Reshaping a minibinder for integration host factor

A tyrosine set among nonpolar side chains marks this site on integration host factor, a DNA-bending protein, here from Bacteroides. Facing it is a minibinder of 78 residues in three helices. Nothing was tested at the bench: all structures and effects on binding are model predictions.

Target sequence: MTQKELIKSISLKTGYKREVVEKIMTAYTAVAFEEFERQGSIKLSNLGVLRYTNSIPHNGYNPVSGKHMVFTGRNKIKFIPSKALDMMLNKPKGN

Starting binder sequence: SRVREALRELVELLQRLAESPRGLEAVIGATFAFEVTMLALEERMGEGSSSEERERAVLEAAELAREYARSKLEEIES

The predicted pose of the binder on its target:
């Protein structure tokens, strides 16, 4: 499913014109990225949080340069399901 | 339940997409699709809806979000 097909489907379900849906989706995405860049996380409905995480920076030895240097941890972005959703998904079947 | 499995699959797709910088827009887009679809269906159902009607709404919203997320993940992994 393409983004255009998604917009068409949302338009049919909501009754709003595709042009309106597209503008709102574009604005939603832009605001979400801005908040994500500013705070390192953004709550995405009741489904969960998109969160920026880093490995802990650590000192190391660079054998090529022959110098000690700080290795910045890798930047990782994770989607973390909401607590309620996580509990539902991990609840044992047939308790 | 069908709802539990649908949401599990959606969460798994979102988590895989988030692992790639190219997938971040798709995570946001899929959650937008889920939320807007849920809002539209809740508006139609009103306050007197049954639990079965609410489950069907979740399944419909999750199906749309999953279809989009899956397509974007395939695009990134291809």
């Amino acid at each position: 499913m393409t983004q255009k097909e998604l917009i068409k489907s949302i338009s049919l379900k909501t009754g709003y014109k595709r042009e309106v849906v597209e503008k709102i989706m574009t604005a939603y995405t832009a605001v979400a990225f801005e908040e994500f860049e500013r705070q390192g996380s953004i709550k995405l409905s009741n489904l969960g949080v998109l969160r920026y995480t880093n490995s802990i920076p650590h000192n190391g030895y660079n054998p090529v340069s022959g110098k000690h240097m700080v290795f910045t941890g890798r930047n990782k972005i994770k989607f973390i399901p909401s607590k309620a959703l996580d509990m539902m998904l991990n609840k044992p079947k047939g308790n | 339940s069908r709802v539990r499995e649908a949401l599990r699959e959606l969460v798994e797709l979102l988590q895989r997409l988030a692992e790639s910088p190219r997938g971040l827009e798709a995570v946001i887009g899929a959650t937008f699709a889920f939320e807007v679809t849920m809002l539209a269906l809740e508006e139609r159902m009103g306050e007197g809806s049954s639990s079965e009607e609410r489950e069907r709404a979740v399944l419909e919203a999750a199906e749309l979000a999953r279809e989009y997320a899956r397509s974007k993940l395939e695009e990134i992994e291809s």

Binder helix 1 lies along target K78 to L89, helix 2 crosses that tyrosine, target Y28, and helix 3 meets the target's N-terminal region. All mutations are in the binder. Each variant is compared with the parent sequence, the best design up to that point.

What does R8V/E25L/Y68N do? Binder R8 hydrogen-bonds to the backbone of target L89, E25 rests against target F33, and Y68 covers target M1 and L6.

Prediction: The variant is computed to be unfavorable and is dropped. V8 touches target L89 without the hydrogen bond, L25 still meets target F33, and N68 keeps only target L6. Losing the bond or the ring's broad surface could be responsible.

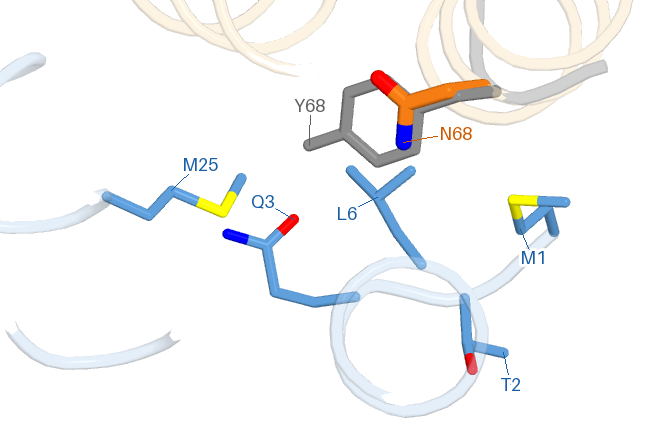
Y68N near target M1 and L6, with the old side chain gray, the new one orange and target residues blue. In every panel, a dashed line is a polar contact in that particular model; the text counts only contacts that most of the models share.

How does A18L/E25D/Y68F fare? Binder A18, in helix 1, touches target K78, while E25 meets target F33 and Y68 meets target M1 and L6.

Prediction: The predicted effect is negative, so the parent sequence stays. L18 spreads over target L50 and I77 to F79, and F68 adds target T2 and Q3. The shorter D25 hardly reaches target F33, however, and binder Q15 loses its packing against target F79. Those losses may outweigh the gains.

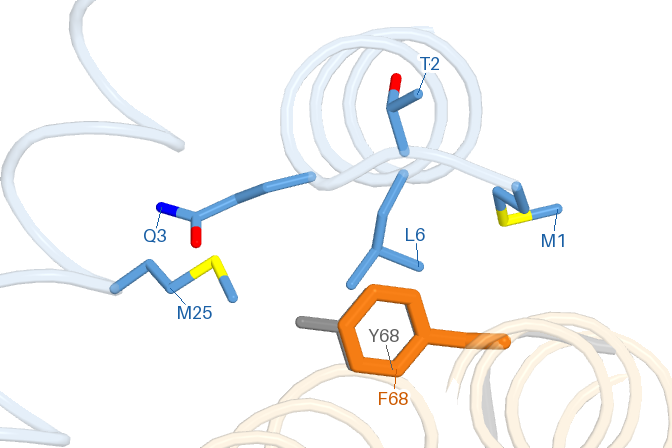
Y68F beside target M1, T2, Q3 and L6.

What follows from F34Y/K72Q? Binder F34, in helix 2, leans on target L47; K72, in helix 3, has no lasting partner on the target.

Prediction: This pair is expected to enhance affinity and becomes the parent sequence. Y34 retains target L47, Q72 hydrogen-bonds to the backbone of target M1, and binder A33 gains target I10. The added contacts may help, as may removing a positive charge near the target's amino terminus, but neither mutation is isolated.

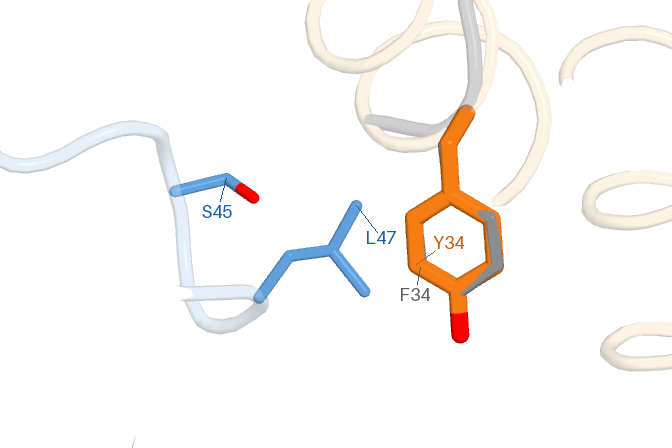
F34Y next to target S45 and L47.

What about T37I/L64V? Binder T37, in helix 2, touches target K13, and L64, in helix 3, spans target M1, L6, S9, I10 and K13.

Prediction: The predicted effect is positive, and both mutations are carried forward. I37 reaches target I10 as well as K13, while V64 retains only K13. Plausibly, isoleucine suits this nonpolar spot better than threonine and the smaller valine leaves it room.

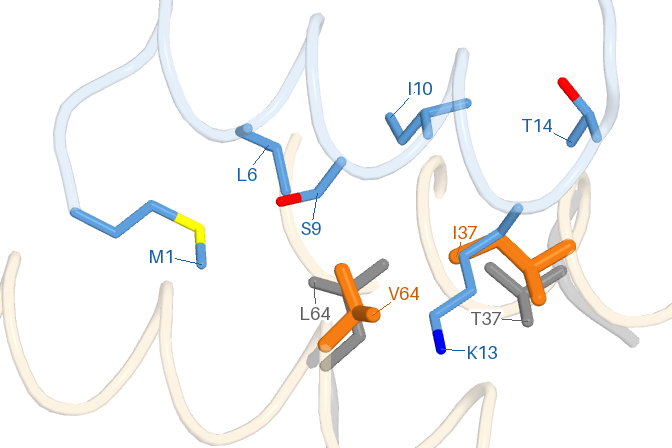
T37I and L64V with target L6, S9, I10 and K13.

How does the interface respond to L10K/G29N/E35K? Binder L10 grazes target L47, G29 in helix 2 just brushes target L6 and M25, and E35 sits against target S45.

Prediction: The variant is computed to be strongly unfavorable and is discarded. K10 remains marginal to target L47, N29 contacts target M25 and hydrogen-bonds to target T29, and K35 keeps target S45. The contacts don't explain the drop. Possible causes are crowding where glycine was, or extra positive charge facing a lysine-rich target.

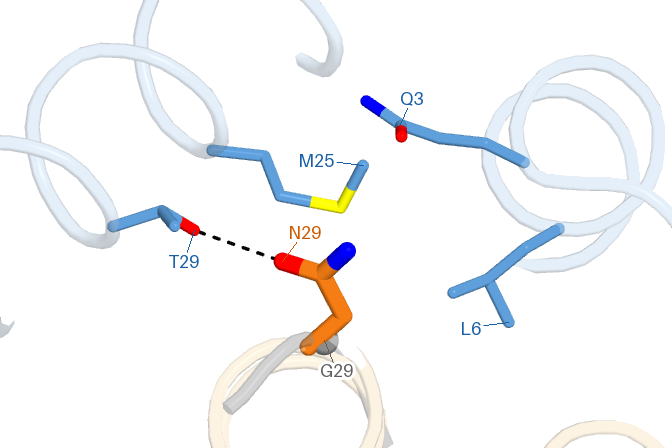
G29N among target L6, M25 and T29.

What happens with T31G/I37S? Both positions are in binder helix 2, where T31 fits against target L44 and L47, and I37 against target I10 and K13.

Prediction: A large reduction in affinity is expected, and the parent sequence stands. G31 and S37 have only faint contact with target L47 and K13, respectively. Binder R4 and R8 also lose their hydrogen bonds to the backbone of target L89. The smaller residues probably leave gaps, and glycine may loosen the helix.

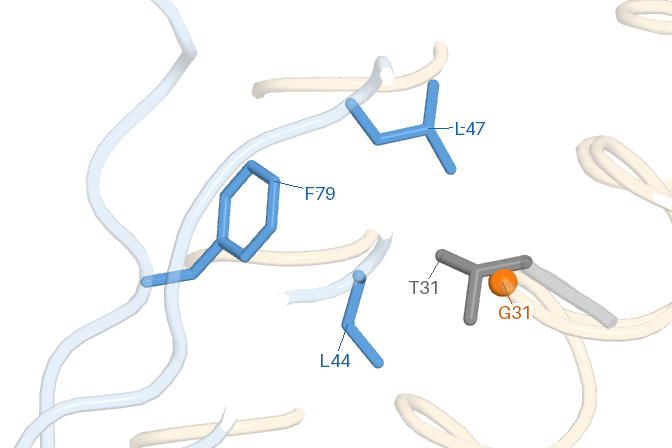
T31G facing target L44, L47 and F79.

Where does V11K/E67D/Q72T lead? Binder V11, in helix 1, nestles against target P81, L85 and L89. In helix 3, E67 skims target M1 and Q72 bonds to its backbone.

Prediction: The combination is computed to be favorable and is adopted as the parent sequence. K11 keeps valine's partners, D67 stays peripheral, and T72 gives up the hydrogen bond, which thus appears dispensable. Binder A18 gains target F79, while R8 and Q15 lose their bonds to the target backbone. Lysine's hydrocarbon stem may cover the patch with its charge near target D86, though the contacts give no clear explanation.

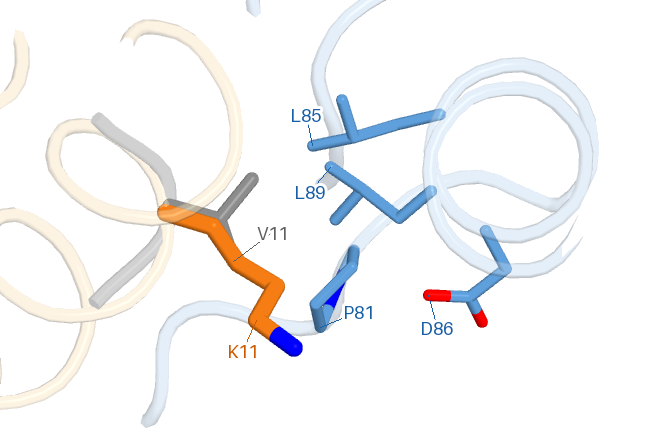
V11K with target P81, L85, D86 and L89.

What is the effect of T31D/F32I? Binder T31 contacts target L44 and L47, and its neighbor F32 sits among target I10, I24, M25 and Y28.

Prediction: The predicted effect is sharply negative, and the pair is set aside. D31 hydrogen-bonds to target Y28 and S45 but loses L47; I32 no longer reaches target I10 or I24. The new bonds probably cannot repay a charge placed among leucines and a partly emptied pocket.

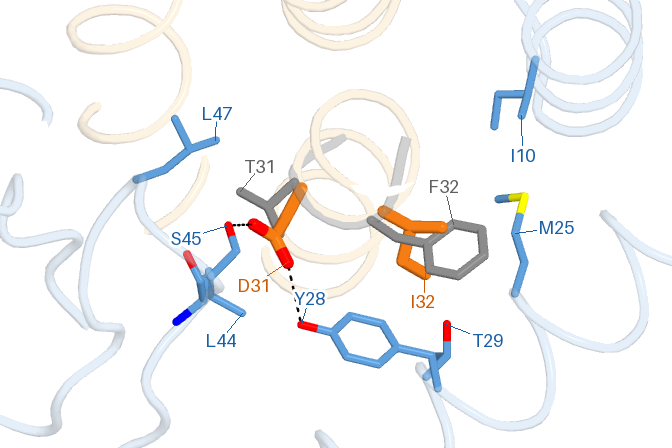
T31D and F32I with target I10, M25, Y28, L44, S45 and L47.

How does K11V/Y68F/S71A compare? Binder K11 lies across target P81, L85 and L89, Y68 covers target M1, T2 and L6, and S71 touches target M1 and hydrogen-bonds to its backbone.

Prediction: These mutations are expected to reduce affinity and are not kept. V11 has the same partners as lysine, F68 adds target Q3, and A71 touches target M1 without the hydrogen bond. Bonds from binder R8 and Q15 to the target backbone return. Losing the two hydroxyls or the lysine may cost more than those bonds provide.

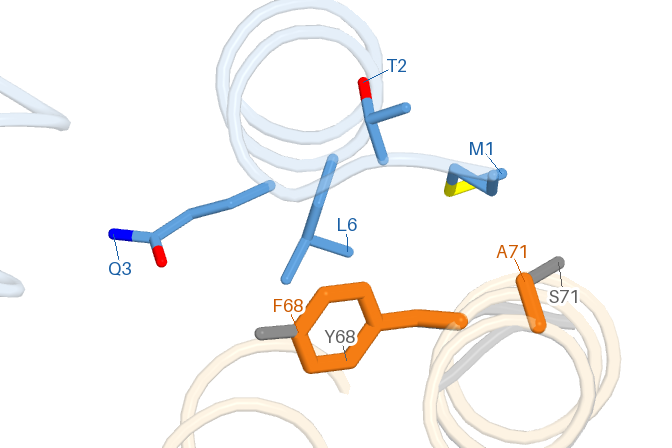
Y68F and S71A beside target M1, T2, Q3 and L6.

What comes of R44S/D67W? Binder R44, in helix 2, rests on target T14 and hydrogen-bonds to the backbone of target K13 and T14; D67 only grazes target M1.

Prediction: The exchange is computed to be unfavorable, leaving the parent sequence in place. W67 settles against target M1, but S44 has no stable target contact. Arginine likely helps by reaching backbone carbonyls at the end of a target helix, too far away for serine.

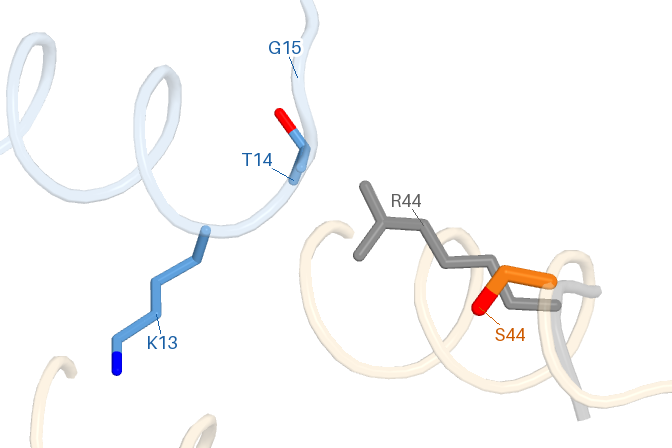
R44S near target K13, T14 and G15.

And K11I/F32E? Binder K11 contacts target P81, L85 and L89, while F32 occupies the pocket of target I10, I24, M25 and Y28.

Prediction: Expected affinity is greatly reduced, and neither mutation is retained. I11 adds target F79, while E32 loses target I10 and I24, as isoleucine did at that position. A carboxylate in this nonpolar pocket is the likeliest cause, although removing K11 may contribute.

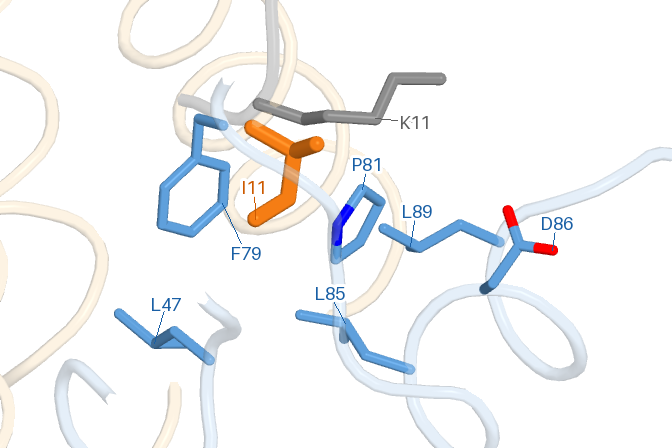
K11I among target F79, P81, L85 and L89.

What does R4V/E19R bring? In binder helix 1, R4 touches target L89 and hydrogen-bonds to the backbone of target K91, and E19 has slight contact with target I77.

Prediction: The computed effect is about neutral, and the parent sequence is unchanged. V4 merely brushes target M88 and L89, and R19 stays marginal to target I77. Binder R8 regains its bond to the backbone of target L89, which may offset the loss of R4.

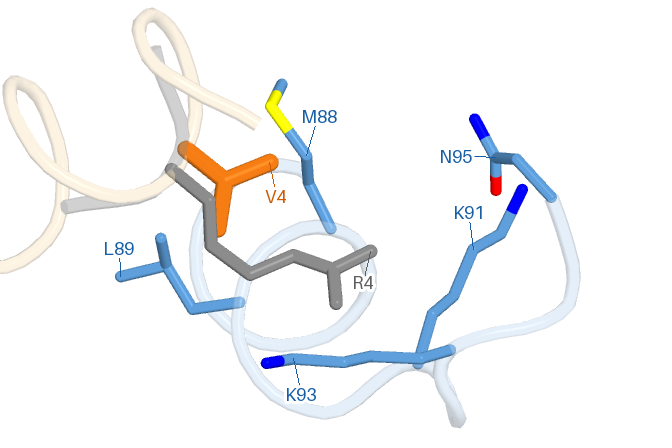
R4V near target M88, L89 and K91.

How is binding affected by L14K/E55D? Binder L14, in helix 1, lies against target F79, while E55, in helix 3, makes no consistent target contact.

Prediction: This variant is computed to be highly unfavorable and goes no further. K14 still touches target F79, D55 remains out of contact, and binder T31 loses target L47. Burying a charge beside the phenylalanine is the probable cost, though D55 could also weaken its own helix.

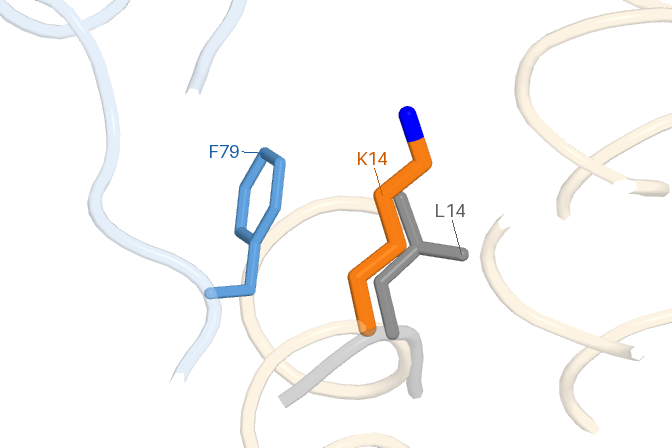
L14K against target F79.

What changes with Q15H/V27I? Binder Q15, in helix 1, contacts target F79 and P81, and V27, in helix 2, lightly touches target L44, L50 and F79.

Prediction: The predicted effect is negative, so the variant is passed over. H15 adds a hydrogen bond to the backbone of target F79, I27 presses on target L44 and L50, and binder K11 forms a salt bridge with target D86. Yet binder L24, I28 and T31 lose target I77, L44 and L47, respectively, suggesting that the added bulk displaces neighbors.

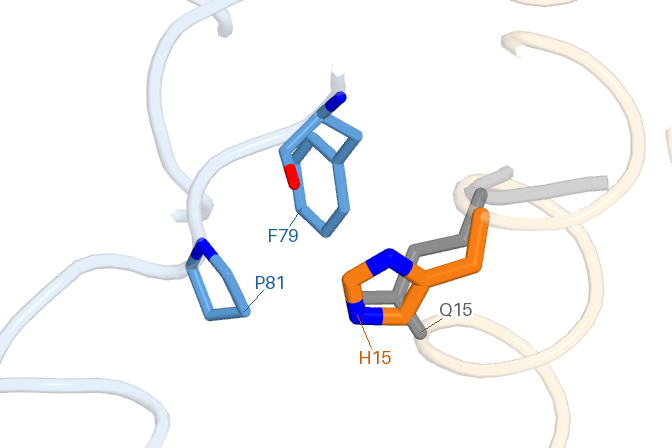
Q15H alongside target F79 and P81.

How does Q15Y/A33S/A40Y turn out? Binder Q15 meets target F79 and P81; in helix 2, A33 touches target I10 and A40 touches target T14.

Prediction: Reduced affinity is expected, and the parent sequence holds. Y15 only skims target K78 and F79, S33 contacts target L6 and I10, and Y40 gains no new partner. Binder I37 loses target I10, and R44 loses its bond to target K13. The rings may fit poorly, or serine may be too polar here.

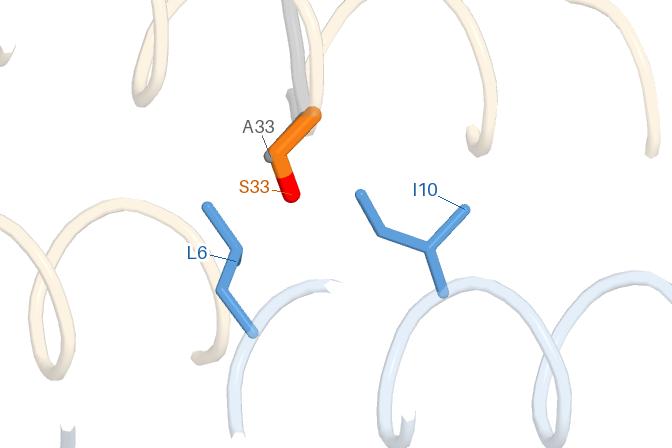
A33S facing target L6 and I10.

What results from R4K/L10W/R44Q? Binder R4 touches target L89 and bonds to the backbone of target K91, L10 grazes target L47, and R44 bonds to the backbone of target K13 and T14.

Prediction: The predicted effect is strongly negative, and the set is rejected. K4 and Q44 lose those hydrogen bonds. W10 makes fuller contact with target L47, but binder L24 and I28 lose target L50 and L44. Since replacing R4 was tolerated earlier, tryptophan's bulk and the loss of R44 are the likelier causes.

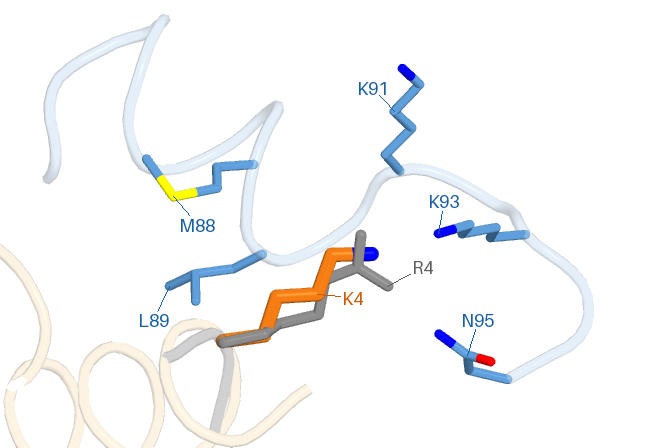
R4K near target M88, L89, K91 and K93.

What does A18V/E60L do? Binder A18 touches target K78 and F79, and E60, in helix 3, forms a salt bridge with target K13.

Prediction: Affinity is expected to be essentially unchanged, so the parent sequence remains. V18 adds target I77, while L60 gives up the salt bridge and scarcely meets target K13. Gain and loss may cancel, or both may be minor.

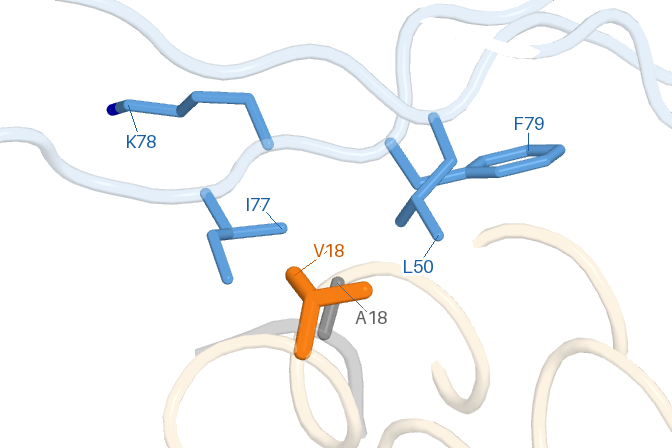
A18V beside target I77, K78 and F79.

The best design overall combines V11K/F34Y/T37I/L64V/E67D/K72T. It is computed to be far more favorable than the start, with a confidently predicted interface.

Final binder sequence: SRVREALRELKELLQRLAESPRGLEAVIGATFAYEVIMLALEERMGEGSSSEERERAVLEAAEVARDYARSTLEEIES

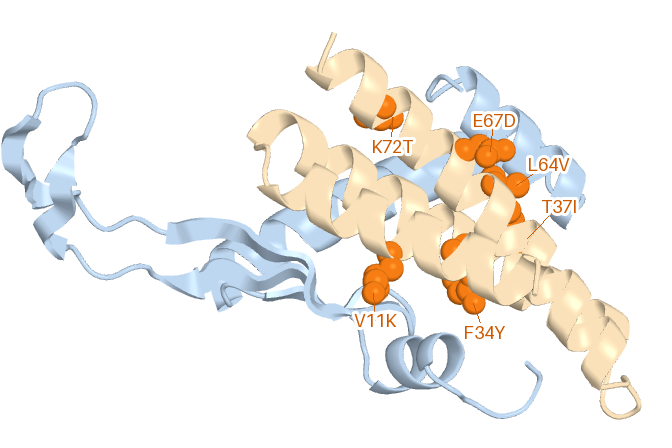
The final complex, with the target pale blue, the binder pale orange and side chains that differ from the start as orange spheres.

What does this target want from a binder? With the caution that mutations always came in groups, the predictions favor a closely fitted, mostly nonpolar helix 2. Aromatic F32 fills the pocket around target Y28, L24 and I28 cover target F33, and T31 meets target L44 and L47. Y34 lies on target L47, and I37, paired with the small V64, reaches target I10. In helix 1, the preference is for nonpolar L7 and L14 against target L85 and F79, and long K11 across target P81, L85 and L89.

At the edges, the predictions favor side chains that can hydrogen-bond to the target backbone: R44 at target K13 and T14, and S71 at target M1, with Y68 alongside. Binder R4 and E60 look more negotiable. They disfavor variants with charge at binder positions 10, 14, 31 or 32, smaller residues at 31, 32 or 37, or extra bulk at 10, 27 or 29. New contacts often fail to improve predicted binding when neighboring residues lose theirs.